Edits to a nanobody against a bacterial PIN domain-containing protein

The target was a bacterial PIN domain-containing protein: MRDKVFLDTNVIVYLFDKSEDKKHKTAKELFNKCVLERELFISAQVINEFVVIASQKIKNPLSLEEIKKRIAFLSDAAIVVNISLATCNSAINLKSQHKISYWDALIAASALENKCAVLYTEDLHNGLVINDKLSVSNPFL

The starting nanobody, numbered sequentially along its chain, was: EVQLVESGGGLVQAGGSLRLSCVASGISFGRLLMAWYRQPPGNERDWVATIITDFTMDADSVKGRFTVSRDNAKNTLYLQMNSLEPEDTATYYCWDRKQQIWGQGTLVTVSS

Predicted structure:
Amino acid sequence: MRDKVFLDTNVIVYLFDKSEDKKHKTAKELFNKCVLERELFISAQVINEFVVIASQKIKNPLSLEEIKKRIAFLSDAAIVVNISLATCNSAINLKSQHKISYWDALIAASALENKCAVLYTEDLHNGLVINDKLSVSNPFL
Amino acid sequence: EVQLVESGGGLVQAGGSLRLSCVASGISFGRLLMAWYRQPPGNERDWVATIITDFTMDADSVKGRFTVSRDNAKNTLYLQMNSLEPEDTATYYCWDRKQQIWGQGTLVTVSS
Repeated sequence: MRDKVFLDTNVIVYLFDKSEDKKHKTAKELFNKCVLERELFISAQVINEFVVIASQKIKNPLSLEEIKKRIAFLSDAAIVVNISLATCNSAINLKSQHKISYWDALIAASALENKCAVLYTEDLHNGLVINDKLSVSNPFL
Repeated sequence: EVQLVESGGGLVQAGGSLRLSCVASGISFGRLLMAWYRQPPGNERDWVATIITDFTMDADSVKGRFTVSRDNAKNTLYLQMNSLEPEDTATYYCWDRKQQIWGQGTLVTVSS
């Protein structure tokens, strides 16, 4: 049985943003290892944040047509999960328990809801364990 | 039911080139994500290159020297390997993510 892993938005952005050479290399290696060895998850939040960041904020913004192609790629490589009211309620509880931002809590709630063992992200404390079930790992350290 | 067959390996001198092929049969080709991996003697399999639709990625160890491509009409994945080094010696495997299958591998030996 393969471990389920969840990728946060920053990992996905670095996968497609070549201007951050070192982090781009790390994201490629992580992504291809996870695709081979793991069951890979992202959420609708990740997709929505990617659209905004990749179209507007990275050094070489992507066109909307390019973004649609990248989303299609992600949907073939990963399980893209929805966000429900239940997910949001879980995120509120996690925010209270762990003193993290709501948006980070929503990512963690999505990962927990789908029984992921690992959340890969730059934004949370490396080594944090949420609900004794979800390990946070920063692949860029 | 589903098979991937690699070919094109062999002995080549350092600085030389080879083109590997991986032919898929018995499937609707899992054409969205396919990859090349290699297993150097006595080591684990390492990622080499991935192709998804119109997007490719390659490992830093082969950056600029290897090119992954495919011909969907022929159900064939290719790896063009240039400027080969002795460190590239390995058995090369193609992999299809959708079916999660491997080929039998093709040996590449690069002599100095």

All structures and changes in binding were predicted by computer, and none was measured experimentally.

F55L, in CDR2, left predicted affinity about level with the starting design, which remained the template. The phenylalanine had rested against target F16 and R70, while leucine reached target R70 and F73. The smaller hydrophobic side chain apparently traded one aromatic neighbour for another at little cost.

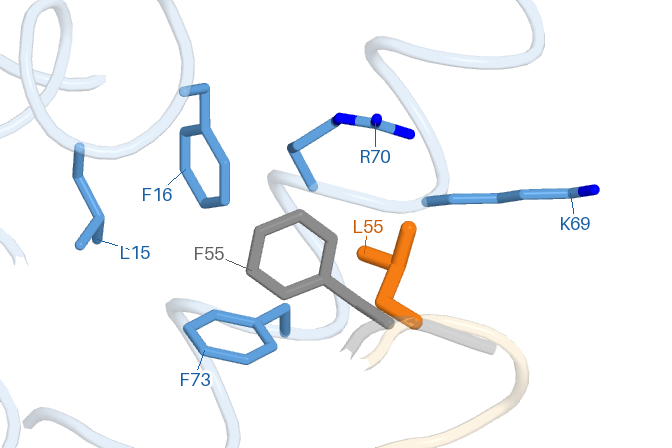
F55L, with the old side chain gray, the new one orange, and target residues including F16, R70 and F73 blue. Dashes in these pictures mark polar contacts in a single prediction; the text counts only contacts that most of the models share.

Q100R, in CDR3, increased predicted affinity. Glutamine had only grazed target R2. Arginine lay against that residue and hydrogen-bonded to the backbone of target V35 and L36, which probably outweighed bringing two positive charges together. This variant became the template.

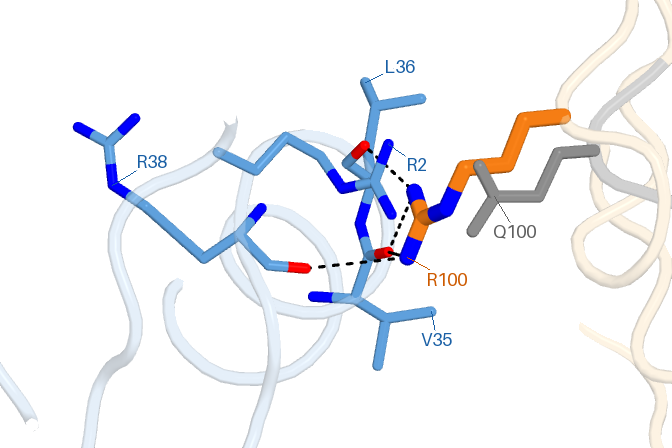
Q100R beside target R2, V35 and L36.

M57L+R97N+R100V was predicted to bind far worse and was dropped. In CDR2, leucine lost methionine's contacts with target F31 and F73. In CDR3, N97 bonded to the backbone of target D76 instead of A77, and valine could not replace the hydrogen bonds of R100. The binder also shifted, and no single edit could be blamed.

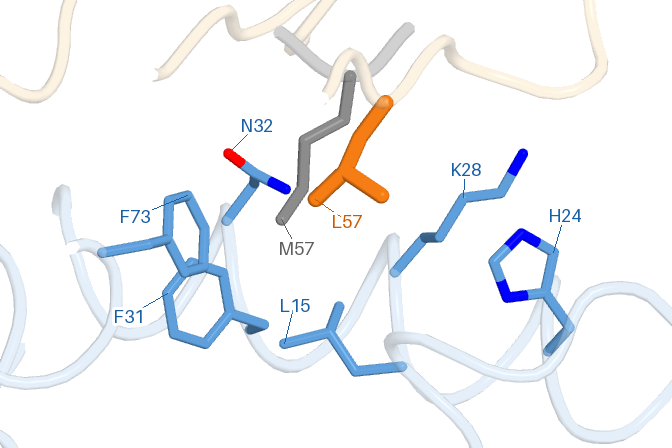
M57L among target L15, K28, F31 and F73.

F55V+W95A+R97W also underperformed the template by a wide margin in silico. V55 held only target F73, and alanine at CDR3 position 95 gave up tryptophan's packing on target V35 and L36. The new W97 met target N32 and V35, but apparently could not make up for the hydrophobic surface removed.

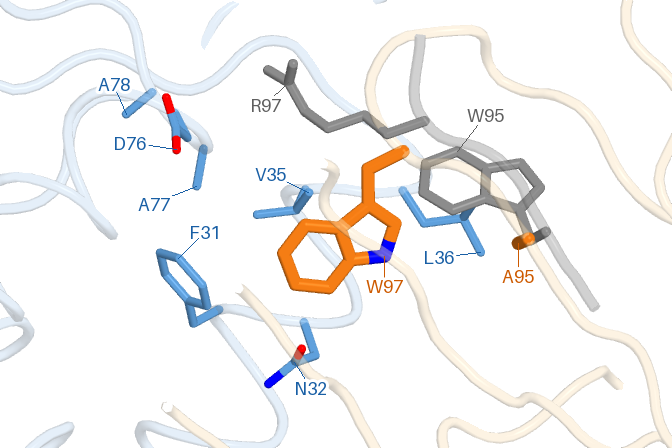
R97W and W95A near target N32, V35 and L36.

L33M+R97E+R100Y was predicted to be harmless, but was not kept. In a shifted pose, methionine in CDR1 extended position 33's reach from target V35 to F31 and F73 as well. That may have offset placing the acidic E97 near target D76 and losing the hydrogen bonds of binder R100.

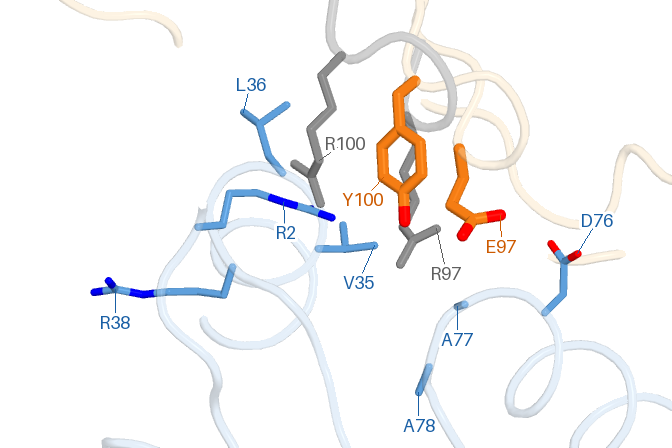
R100Y and R97E with target R2, V35, D76 and A77.

The CDR2 variant T50H+I52K+F55R decreased predicted affinity and was set aside. All three new side chains gathered on target D76, with H50 forming a hydrogen bond and R55 a salt bridge. The binder moved, and both position 50 and framework W47 lost hydrogen bonds to target N32. Matching the acidic residue seemed a poor trade for the original contacts.

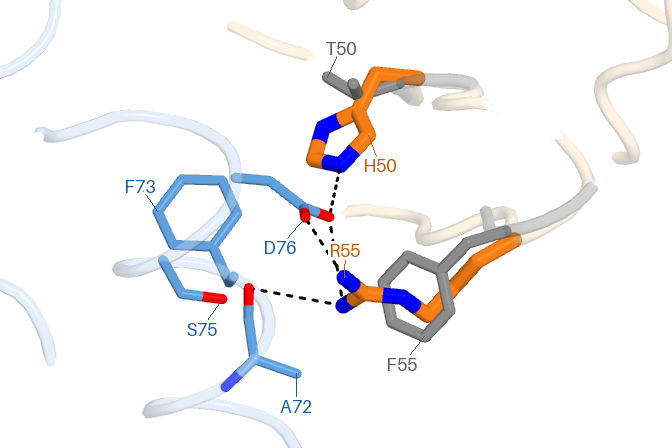
F55R and T50H near target A72, F73 and D76, with the old binder laid onto the new pose.

L33F, in CDR1, was predicted to boost binding. Leucine had touched only target V35, whereas phenylalanine also covered target D76 and A77. The broader ring plausibly helped by spanning two helical stretches of the target, and it was carried forward.

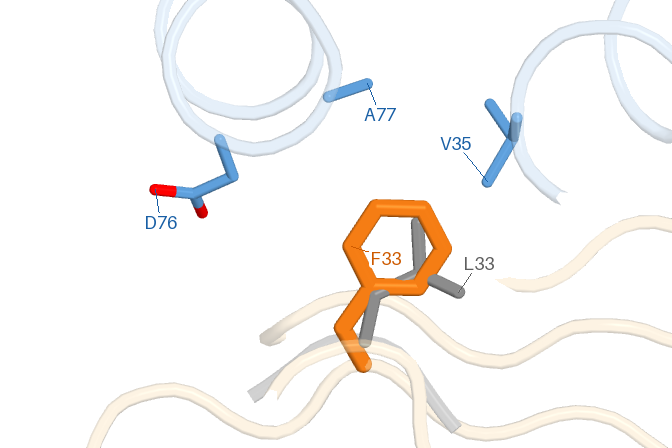
L33F against target V35, D76 and A77.

With W95L, predicted affinity decreased sharply. Tryptophan had lain across target V35 and L36, but leucine scarcely reached V35, and the binder settled in a different pose. Hydrophobic character alone seemed insufficient at this CDR3 position, so the template kept its large ring.

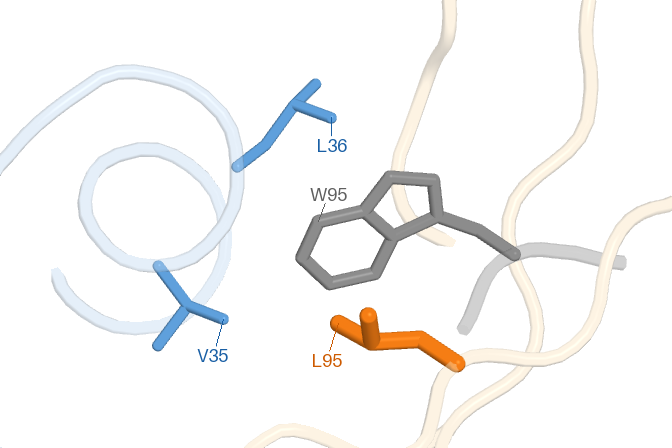
W95L beside target V35 and L36.

R31G+I52A+R97K, with one edit in each CDR, was predicted to bind far better and became the template. Glycine gave up a salt bridge to target D76. A52 touched target F73 and D76, and K97 lay against target V35 and A77 in place of arginine's hydrogen bond to the A77 backbone. Binder F33 and T50 also gained contact with target F73. Smaller side chains may have allowed a closer fit, though no edit was tested separately.

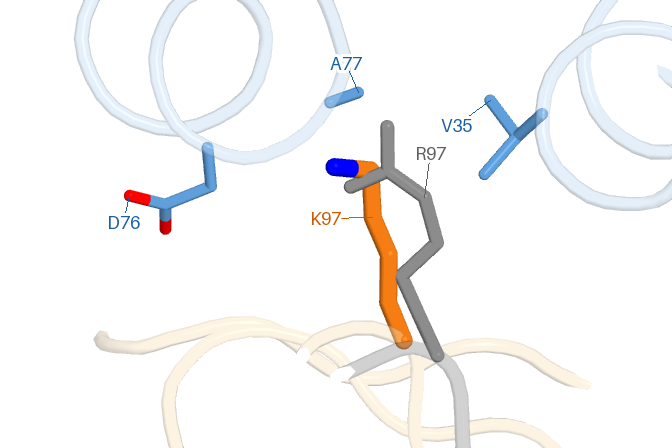
R97K near target V35, D76 and A77.

The reversion F33L made little difference to predicted affinity and was not adopted. Phenylalanine had by now been touching target F31, V35, F73, D76 and A77, of which leucine retained only A77. The contacts did not explain why this loss was tolerated, although the ring may have mattered less in the new template.

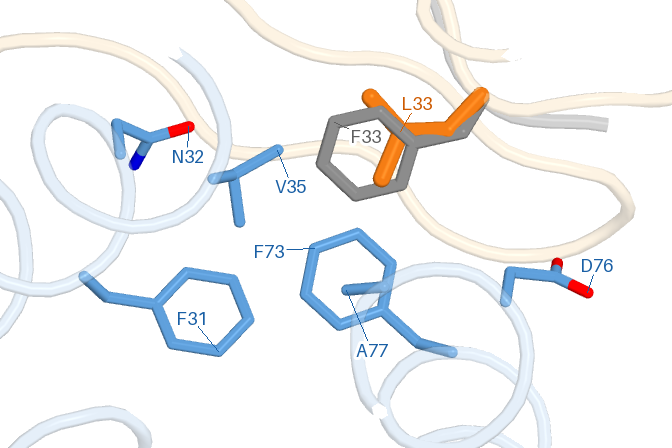
F33L among target F31, V35, F73, D76 and A77.

On its own, M57L was predicted to be harmless. Leucine kept target L15 and F73 and exchanged target K28 for F31, staying in hydrophobic surroundings. This suggested that the earlier decline with M57L owed more to the accompanying CDR3 edits, though the template had since changed. Methionine was retained.

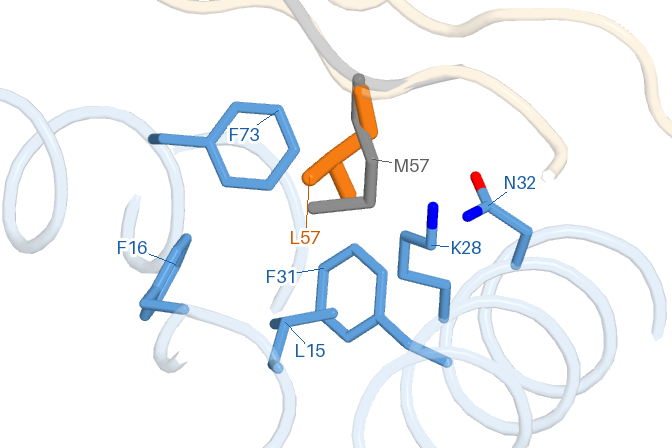
M57L with target L15, K28, F31 and F73.

F33G was predicted to diminish binding greatly. Without a side chain, this CDR1 position made only glancing contact with target F73, and binder W95 lost its hold on target V35. Since leucine had been tolerated, the site probably needed some hydrophobic bulk, and glycine may also have loosened the loop. F33 stayed.

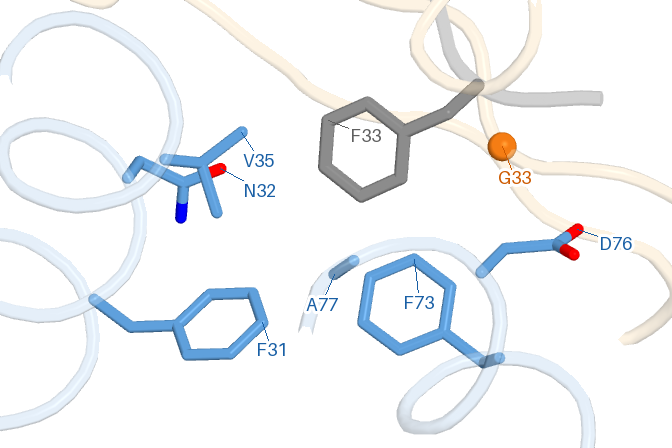
F33G facing target F31, V35, F73 and A77.

T53A, in CDR2, performed about as well as the template in silico and was not kept. Threonine had only brushed target D76. Alanine touched target A72 and bonded to D76 through its own backbone, while binder D54 lost contact with target K69. These small changes may have cancelled out.

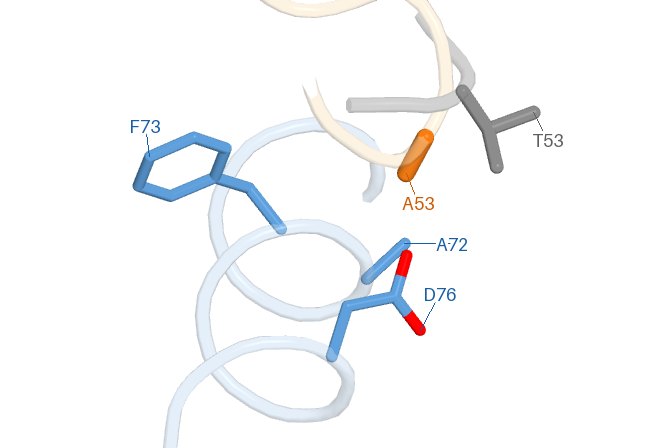
T53A near target A72, F73 and D76.

W95Q was predicted to be very harmful. The polar glutamine hardly touched target V35 and no longer covered L36, and binder R100 lost its hydrogen bond to the target V35 backbone. The tryptophan, which was retained, therefore seemed to support other CDR3 contacts as well as making its own.

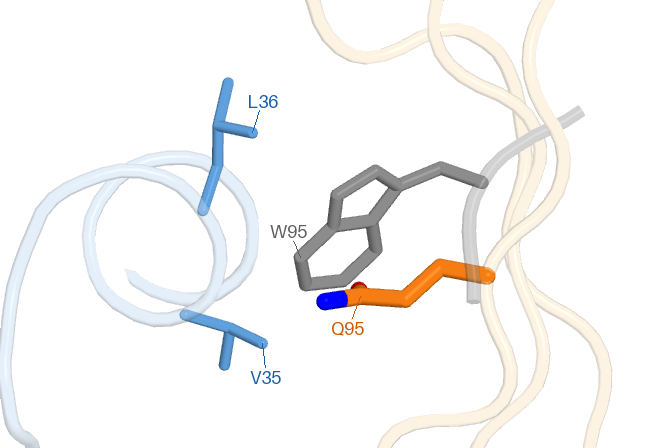
W95Q next to target V35 and L36.

W95M was predicted to bind worse and was also dropped. Although hydrophobic and flexible, methionine only skimmed target V35. Binder framework residue R45 picked up contact with target L36, but this apparently could not substitute for tryptophan's broad, flat face.

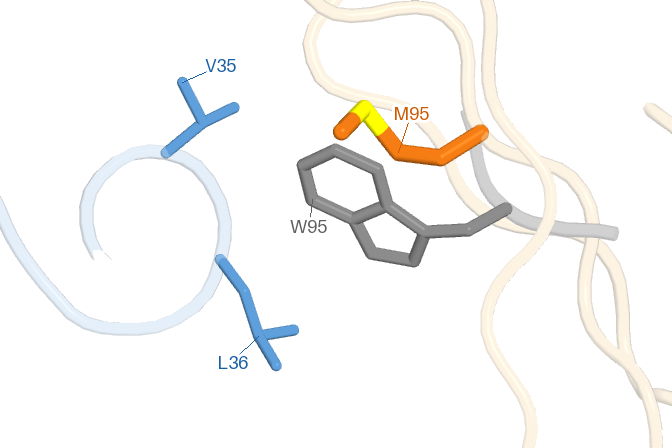
W95M with target V35 and L36.

Predicted affinity decreased with R100P, leaving the template unchanged. Proline made no lasting contact with the target and had no donor to replace arginine's hydrogen bonds to the backbone of target V35 and L36. Relief from the like charge of target R2 did not appear to compensate.

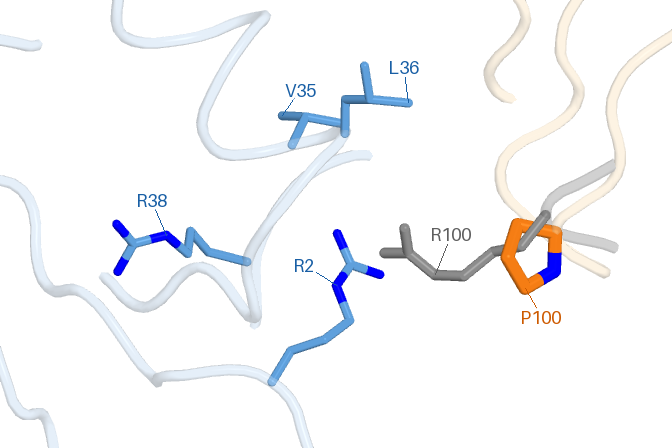
R100P near target R2, V35 and L36.

L32H+F33L+D54E left predicted binding essentially unchanged and was not adopted. In CDR1, H32 lost leucine's contact with target D76, and L33 kept only target V35 and A77. In CDR2, E54 preserved both the negative charge and the contact with target K69. A new hydrogen bond from the backbone of binder T53 to target D76 may have balanced the losses.

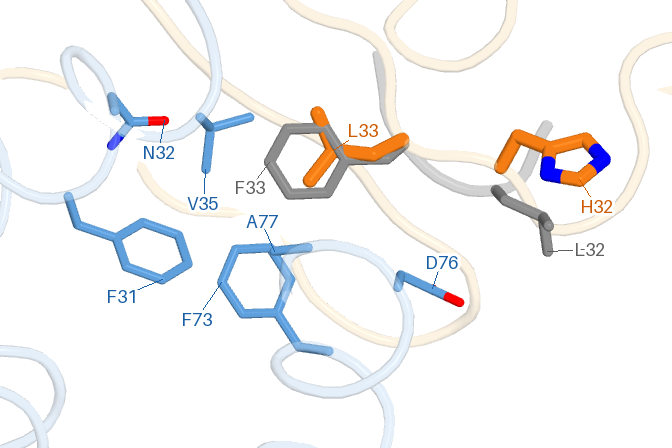
F33L and L32H near target V35, D76 and A77.

L32R+A52L+R100K underperformed in silico and was discarded. R32 made no stable target contact, while L52 still touched target F73 and D76. K100 remained near the positive charge of target R2 but lacked arginine's hydrogen bonds to the target backbone. That was a plausible cost, though it could not be separated from the other edits.

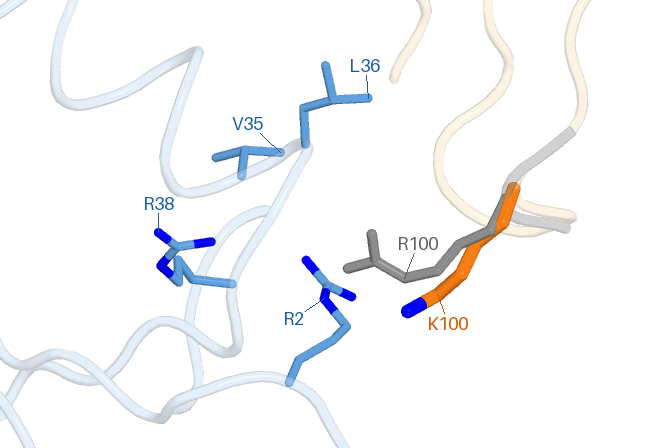
R100K beside target R2, V35 and L36.

The best design carried R31G+L33F+I52A+R97K+Q100R and was predicted to bind far better than the starting nanobody, with a confidently modelled interface. Its sequence was: EVQLVESGGGLVQAGGSLRLSCVASGISFGGLFMAWYRQPPGNERDWVATIATDFTMDADSVKGRFTVSRDNAKNTLYLQMNSLEPEDTATYYCWDKKQRIWGQGTLVTVSS

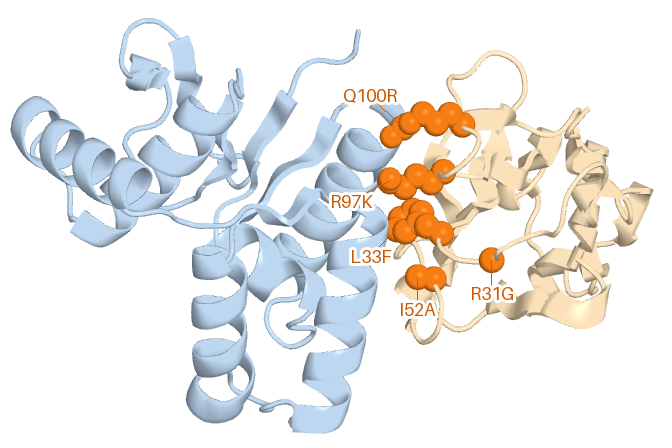
The final complex, with the target pale blue, the binder pale orange and side chains that differ from the start as orange spheres.

Overall, the predictions favored a binder that covered the hydrophobic helical surface around target V35, L36, F73 and A77. The clearest preference was for tryptophan at binder position 95, where leucine, methionine and glutamine all fell short. Position 33 needed a hydrophobic side chain, with phenylalanine ahead of leucine in one template and level with it in another. Position 100 did best with arginine, which donated hydrogen bonds to the target backbone despite a nearby like charge. Binder G31, A52 and K97 were favored as a set.

Binder positions 55 and 57 tolerated leucine, while T50 and the framework residues Y37 and W47 supplied hydrogen bonds to target N32 in the final model. The predictions argued against shrinking binder W95, removing the side chain at 33, putting proline at 100, or loading CDR2 with basic residues that reached target D76 at the expense of the bonds to target N32.